# Substitutions in a nanobody against a NifB/NifX family protein

The target is a NifB/NifX family molybdenum-iron cluster-binding protein, possibly a single domain of it.

Target sequence: MTRVCVPTAGPGGLEDAVGEHFGRVPTYTIFDSGTRKVEIVGNTSEHAGGSGLPADILSKLNINVLLCRGAGRRALDIFGNNGIEVCIGVDGTAGEAIYAWKAGTLSSASNADACQQHAFHDHTKDET

Starting nanobody, numbered sequentially: QVQLQESGGGLVQPGGSLRLSCAASGSIASLNGLGWYRQPPGKQREWVATIFKSRPPTYADSVKGRFAISRDNAKNTVYLQMNDLKPEDTAVYYCNALDGAEESWGQGTQVTVSS

Predicted starting complex, target first:
């Protein structure tokens, strides 16, 4: 069971566009790979000086993976400290990003080998 | 929910070519993801290729340069052109789509590469 978050440029959902900036979006679209349910969460960070850094706010949403276009070093440190893997190379809609993540075609921003191969392959490659 | 049906599998010699088709029961233009997976004998299912609405397709390293995924939205069909086939390409090939939040899988088509 993996909760996968995509910053979305509009009202949210799988057909919404991936936002340009993970912290400058109105919504986050969260996909639970186990239940296949989609949740849309409003961005409460007030990015331009609100109650906290977007990365800190995202870290409280119980997500395992963030799919975004990019993130700065400070944000990556916060995500890493909270056990959140950041995958980059996303484009198009949130649904397309999630599909790319499931296929293992996204690059890690936070760790050279963290993205698809640790989270979503069958667990056989470490056990052989 | 879209329903998927693969066809075009069969027995082929090494170095040969085969084209797989995946017919969808509804529009594929709006689907969030379309792709091919395969399950070799005695092994787990593995990803082969993915096609997007506006991005270039992506491929597993083992098939790059030999396989090409394409789509025909008017026919609601996804294709996998397989060239220079090798014995290790022997598998059941599955079409997969993400239809909203729901994955759809075809029943699979057998590809056997043998002398």
């Amino acid at each position: 069971m993996t909760r996968v978050c995509v910053p979305t440029a509009g009202p949210g959902g799988l057909e919404d566009a991936v936002g340009e900036h993970f912290g400058r979006v109105p919504t986050y679209t969260i996909f639970d790979s186990g239940t296949r349910k989609v949740e849309i969460v409003g961005n409460t960070s007030e990015h331009a000086g609100g109650s906290g850094l977007p990365a800190d706010i995202l870290s409280k949403l119980n997500i395992n993976v963030l799919l975004c276009r990019g993130a700065g070093r400070r944000a990556l440190d916060i995500f890493g400290n909270n056990g959140i893997e950041v995958c980059i190379g996303v484009d198009g809609t949130a649904g397309e990003a999630i599909y790319a993540w499931k296929a293992g075609t996204l690059s890690s921003a936070s760790n050279a080998d963290a993205c698809q191969q640790h989270a979503f392959h069958d667990h056989t490659k470490d056990e052989t | 929910q879209v329903q998927l049906q693969e066809s075009g599998g069969g027995l082929v010699q090494p170095g040969g070519s085969l084209r797989l088709s995946c017919a969808a029961s509804g529009s594929i233009a709006s689907l969030n993801g379309l792709g091919w997976y395969r399950q070799p004998p005695g092994k787990q299912r593995e990803w082969v290729a993915t096609i997007f609405k506006s991005r270039p397709p992506t491929y597993a390293d083992s098939v790059k340069g030999r396989f090409a995924i394409s789509r025909d939205n008017a026919k609601n069909t996804v294709y996998l052109q397989m060239n220079d086939l090798k014995p290790e390409d022997t598998a059941v090939y599955y079409c997969n789509a993400l239809d909203g939040a729901e994955e759809s899988w075809g029943q699979g088509t057998q590809v056997t590469v043998s002398s």

All structures and binding effects here are predictions from computer models, not measurements.

## G33L

With G33L in CDR1, the nanobody comes out far behind the starting design in the prediction. Gly33 only grazes the target's Tyr99, and the leucine variant cannot be placed reliably on the target. Glycine takes little room and allows unusual backbone angles, so leucine may crowd the interface or distort the loop.

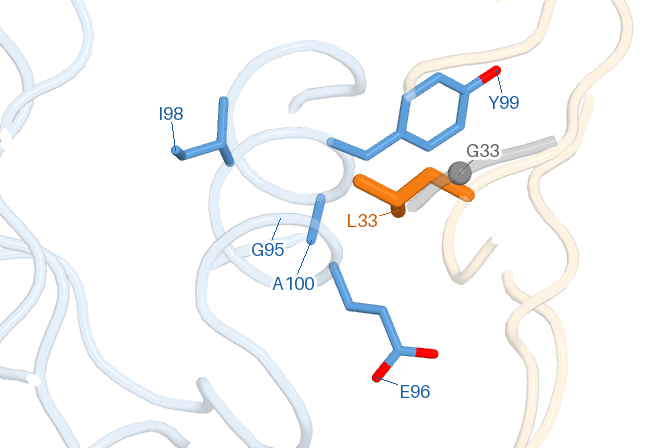
G33L laid onto the earlier pose, with the old residue in gray, the new side chain in orange and target residues, including Glu96 and Tyr99, in blue. The close-ups each come from a single predicted structure, whose polar contacts are dashed; the text counts only contacts that most of the models share.

## A101W

The CDR3 substitution A101W is expected to give a weaker binder than the start. Ala101 sits at the edge of contact with the target's Leu14, Phe31, Arg36 and Val38. That partly hydrophobic patch might seem to invite a larger side chain, but tryptophan leaves the binding mode uncertain, perhaps because its rigid ring system is too bulky.

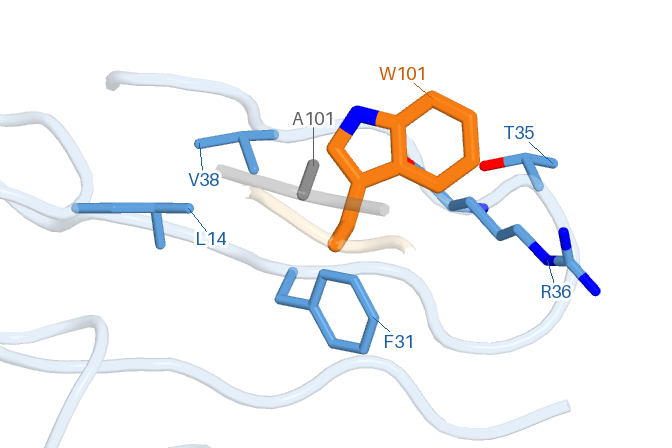
A101W beside target residues Leu14, Phe31, Arg36 and Val38.

## R55T

R55T, in CDR2, falls far behind the start in the prediction. Arg55 donates a hydrogen bond to the backbone of the target's Gly89 and rests against its Asp91. No dependable complex emerges with threonine, which is probably too short to reach this loop and lacks a positive charge to complement it.

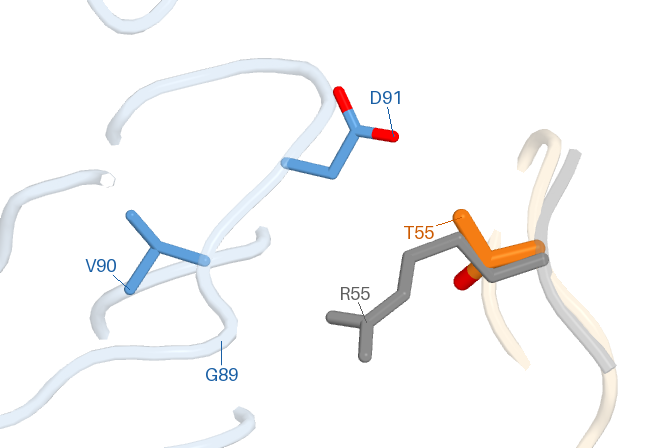
R55T laid onto the earlier pose, near target residues Gly89, Val90 and Asp91.

## N96Q

The N96Q variant is expected to be a much weaker binder than the start. In CDR3, Asn96 forms hydrogen bonds with the target's Tyr99, involving both backbone and side chain. Glutamine keeps the amide, yet the model finds no convincing fit. Hydrogen bonds depend on distance and angle, so one extra methylene may put the amide out of position.

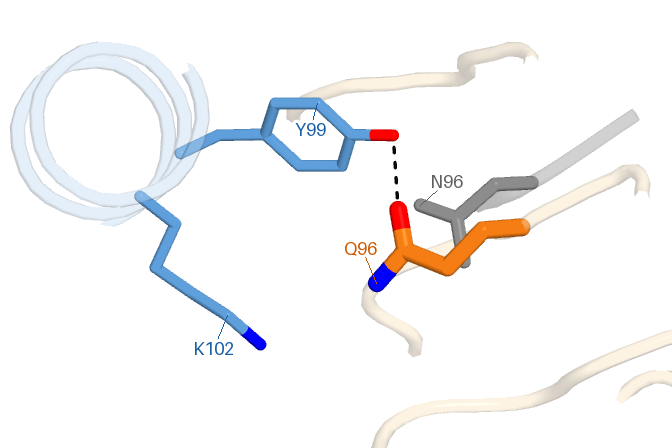
N96Q with target residues Tyr99 and Lys102.

## E103Q

E103Q, also in CDR3, puts the nanobody far behind the start in the prediction. Glu103 lies against the target's Lys102 and forms a salt bridge with it. Glutamine has nearly the same shape but no charge, and the variant's placement becomes unreliable. The negative charge seems to matter, whether through this pairing or the wider electrostatics.

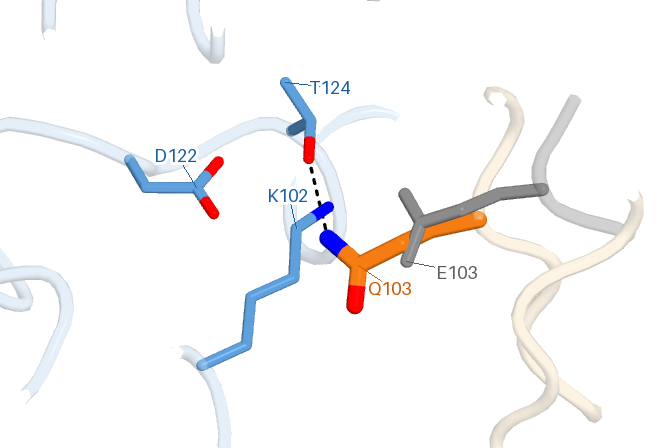
E103Q with target residues Lys102, Asp122 and Thr124.

## G35H and R55F

Combining G35H in CDR1 with R55F in CDR2 is expected to make a far weaker binder, so the start remains the best design so far. Gly35 makes a backbone hydrogen bond to the target's Tyr99, a close approach that histidine could obstruct. Phenylalanine cannot reproduce the hydrogen bond from Arg55 to the target's Gly89. The variant has no trustworthy modelled complex, and the two effects cannot be separated.

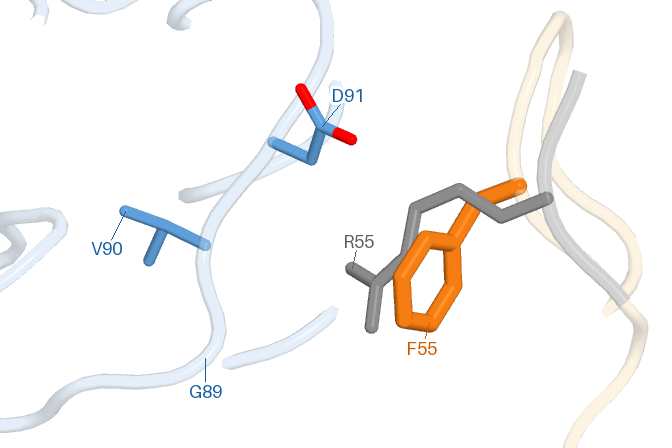
R55F laid onto the earlier pose, near target residues Gly89, Val90 and Asp91.

## N32H and S54T

Together, N32H in CDR1 and S54T in CDR2 come out ahead of the start in the prediction. His32 keeps the contact that asparagine has with the target's Gly95 and also reaches its Leu14. Ser54 has no consistent partner, whereas Thr54 sits against the target's Glu96 and hydrogen-bonds to it. The nanobody's Arg55 also gains contact with Glu96, including a backbone hydrogen bond.

Broader coverage around this end of the target helix may explain the gain, although neither substitution is tested alone. Both are carried forward.

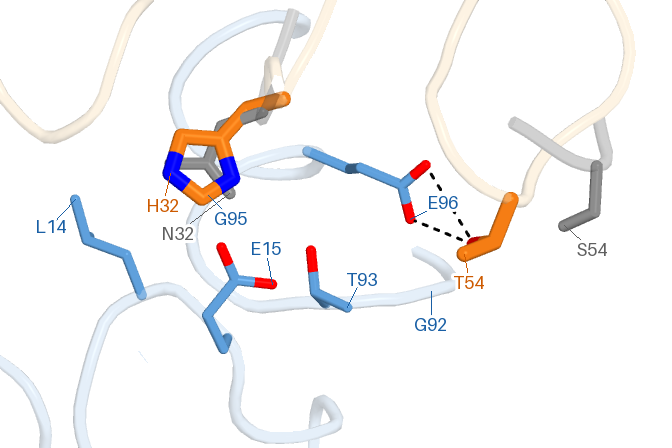
N32H and S54T among target residues Leu14, Glu15, Gly95 and Glu96.

## F52Y

F52Y in CDR2 comes out about level with the best design so far in the prediction. Phe52 contacts the target's Glu96 and Ala100. Tyrosine keeps both and adds Tyr99, while the nanobody's Arg55 gains a salt bridge to the target's Asp91. The hydroxyl appears to be tolerated, but extra contacts do not guarantee an advantage, and Phe52 stays.

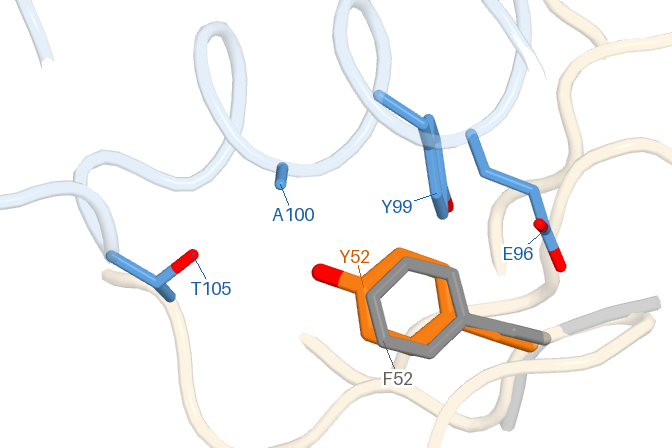
F52Y with target residues Glu96, Tyr99, Ala100 and Thr105.

## H32K and N96S

A variant carrying H32K and N96S is expected to bind much more weakly than the best design so far. His32 lies against the target's Leu14 and Gly95, and Asn96 hydrogen-bonds to its Tyr99. After the change, no clear binding arrangement emerges. Flexible lysine may be a poor substitute for a flat ring, and serine may be too short to replace the amide. Either or both could be responsible.

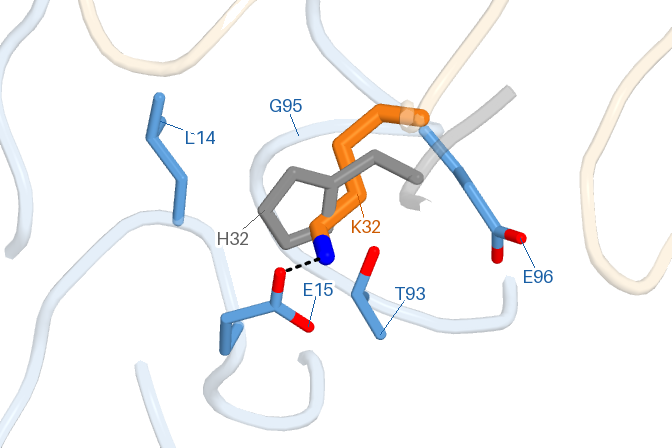
H32K near target residues Leu14, Glu15, Gly95 and Glu96.

## R55T and A97F

Pairing R55T with the CDR3 substitution A97F leaves the nanobody far behind the best design so far in the prediction. Arg55 by now contacts the target's Asp91, Gly92 and Glu96, while Ala97 just brushes its Tyr99. The variant cannot be positioned with confidence. Since R55T alone causes a large setback in the starting design, this result says little about Phe97.

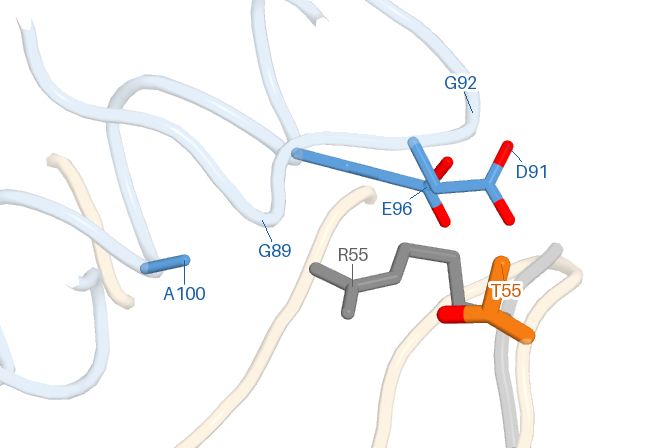
R55T laid onto the earlier pose, near target residues Asp91, Gly92 and Glu96.

## N96V and E103Q

With N96V and E103Q, a far weaker binder than the best design so far is expected. Valine has no polar side chain to hydrogen-bond with the target's Tyr99, and glutamine cannot form the salt bridge to its Lys102. The modelled complex is again uncertain. E103Q is already costly alone, so valine's share is unknown.

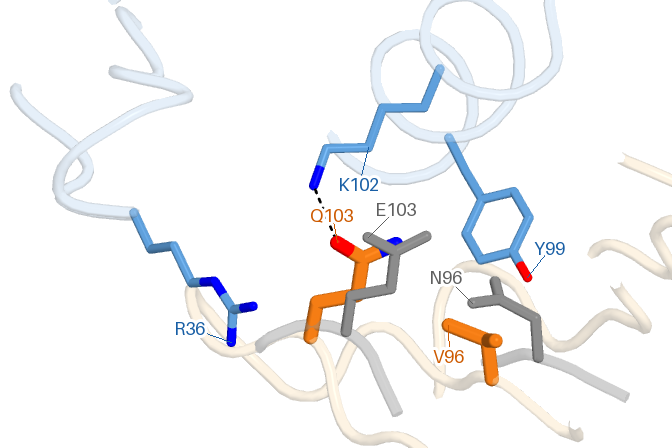
E103Q and N96V with target residues Arg36, Tyr99 and Lys102.

## H32N and L34I

The CDR1 pair H32N and L34I comes out behind the best design so far in the prediction. Restoring Asn32 keeps the contact with the target's Gly95 and adds contact with Glu96 and a hydrogen bond to Thr93, but gives up Leu14. Nanobody residue 34 only skims the target's Tyr99, as either leucine or isoleucine. Losing Leu14 may outweigh the new hydrogen bond, or isoleucine's branching near the backbone may disturb the loop.

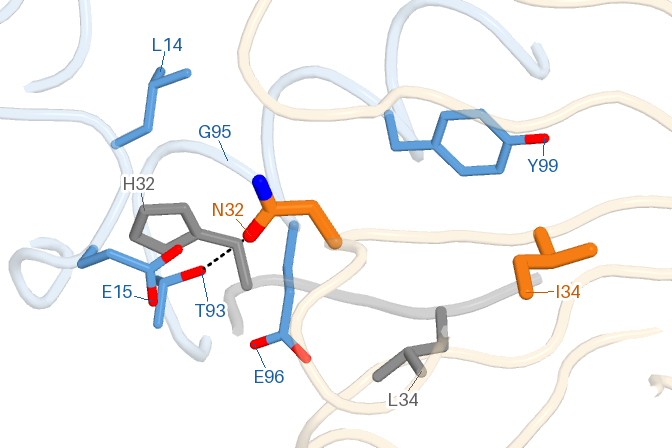
H32N and L34I with target residues Leu14, Thr93, Gly95, Glu96 and Tyr99.

## L98F

L98F in CDR3 is expected to give a stronger binder than the best design so far. Leu98 contacts the target's Tyr99, whereas Phe98 also reaches its Phe31, Ile98 and Lys102. The broad aromatic ring probably fills this largely nonpolar patch between helix and strand more completely.

Elsewhere, the nanobody's Arg45 and Trp105 meet the target's Lys125, and Arg55 loses its backbone hydrogen bond to the target's Glu96. Glu103 trades its salt bridge with the target's Lys102 for simple contact, so that bridge alone may not explain the earlier E103Q result. L98F joins N32H and S54T.

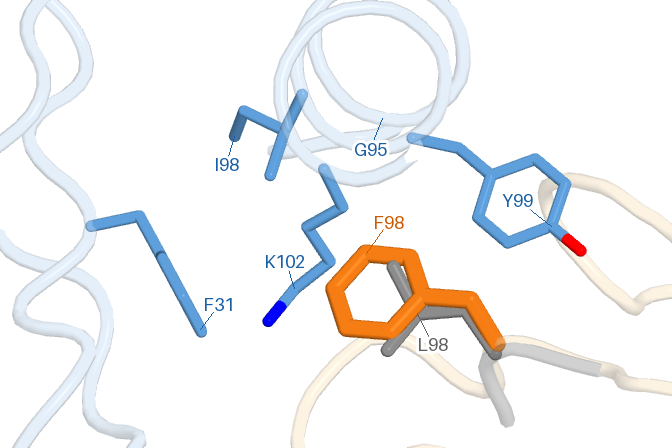
L98F, with the earlier nanobody laid onto the new pose, among target residues Phe31, Ile98, Tyr99 and Lys102.

## T54N

In the prediction, T54N moves ahead of the best design so far. Thr54 hydrogen-bonds to the target's Glu96, yet Asn54 has no lasting target contact. His32 gains contact with the target's Glu15, while the nanobody's Arg45, Phe52 and Arg55 lose their packing against the target's Lys125, Ala100 and Glu96, respectively. These contacts do not explain the gain, but they suggest that the hydrogen bonds from position 54 are dispensable. Asn54 is carried forward.

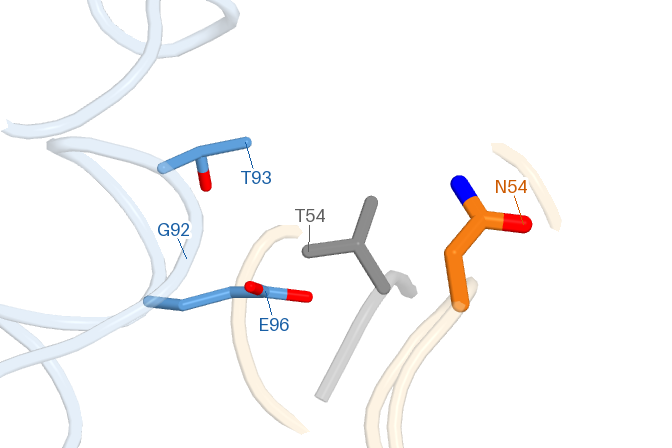
T54N near target residues Gly92, Thr93 and Glu96.

## L34M

L34M lands far behind the best design so far in the prediction. Like leucine, methionine makes only marginal contact with the target's Tyr99, but the nanobody's Asn96 loses its backbone hydrogen bond and packing with that tyrosine. Phe52 regains the target's Ala100 and Asn54 gains a backbone hydrogen bond to its Glu96, apparently without compensating. Leu34 may therefore act indirectly, supporting the residues that hold Tyr99.

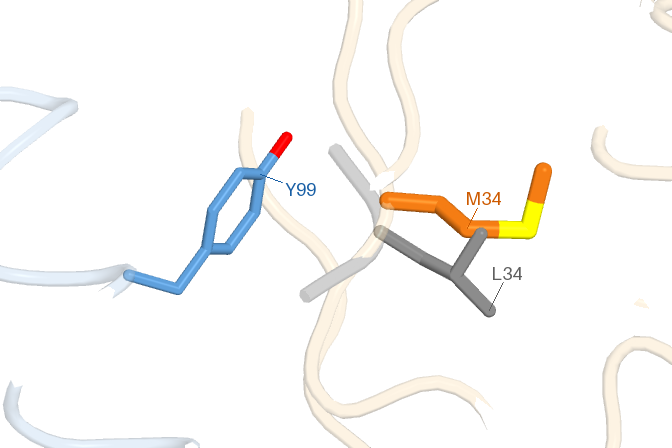
L34M beside target residue Tyr99.

## The resulting design

The best design overall carries N32H, S54N (by way of threonine) and L98F, and is expected to be a far stronger binder than the start.

Final sequence: QVQLQESGGGLVQPGGSLRLSCAASGSIASLHGLGWYRQPPGKQREWVATIFKNRPPTYADSVKGRFAISRDNAKNTVYLQMNDLKPEDTAVYYCNAFDGAEESWGQGTQVTVSS

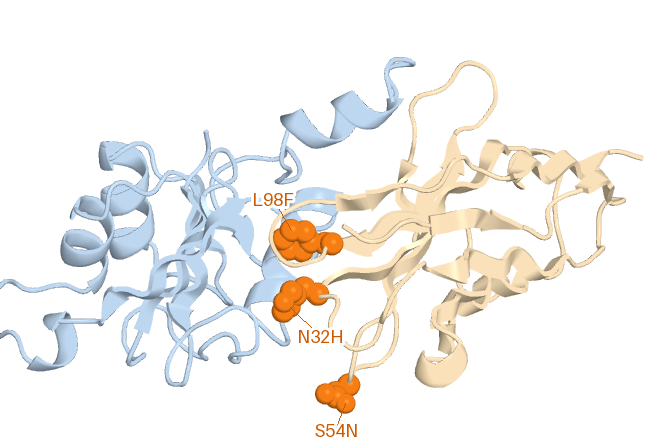
The whole final complex, with the target in pale blue, the nanobody in pale orange and the side chains that differ from the start as orange spheres.

## What this target wants from a binder

The predictions favor an interface centered on the target's helical Tyr99, held by the nanobody's Gly35, Thr50, Asn96 and Phe98. They favor a short amide at position 96 and an aromatic ring at 98 that extends to the target's Phe31 and Ile98. Keeping Gly33, Leu34 and Gly35 appears to preserve this close fit.

Around that center, the favored design lays His32 against the target's Leu14, Glu15 and Gly95, and Trp47 against its Ala103 and Thr105. Position 52 accepts phenylalanine or tyrosine, and Asn54 is preferred to threonine without a steady contact. Charges are complementary: the nanobody's Lys53 and Arg55 pair with the target's Glu15 and Glu96, while its Glu102 and Glu103 meet the target's Arg36 and Lys102. Positions 47, 50, 53 and 102 are never varied, so their roles rest on modelled contacts alone.

The predictions argue against adding bulk at nanobody positions 33 or 101, reshaping Leu34, shortening Arg55, lengthening Asn96 or neutralizing Glu103. Near the target's Tyr99, even a conservative substitution can carry a large predicted cost.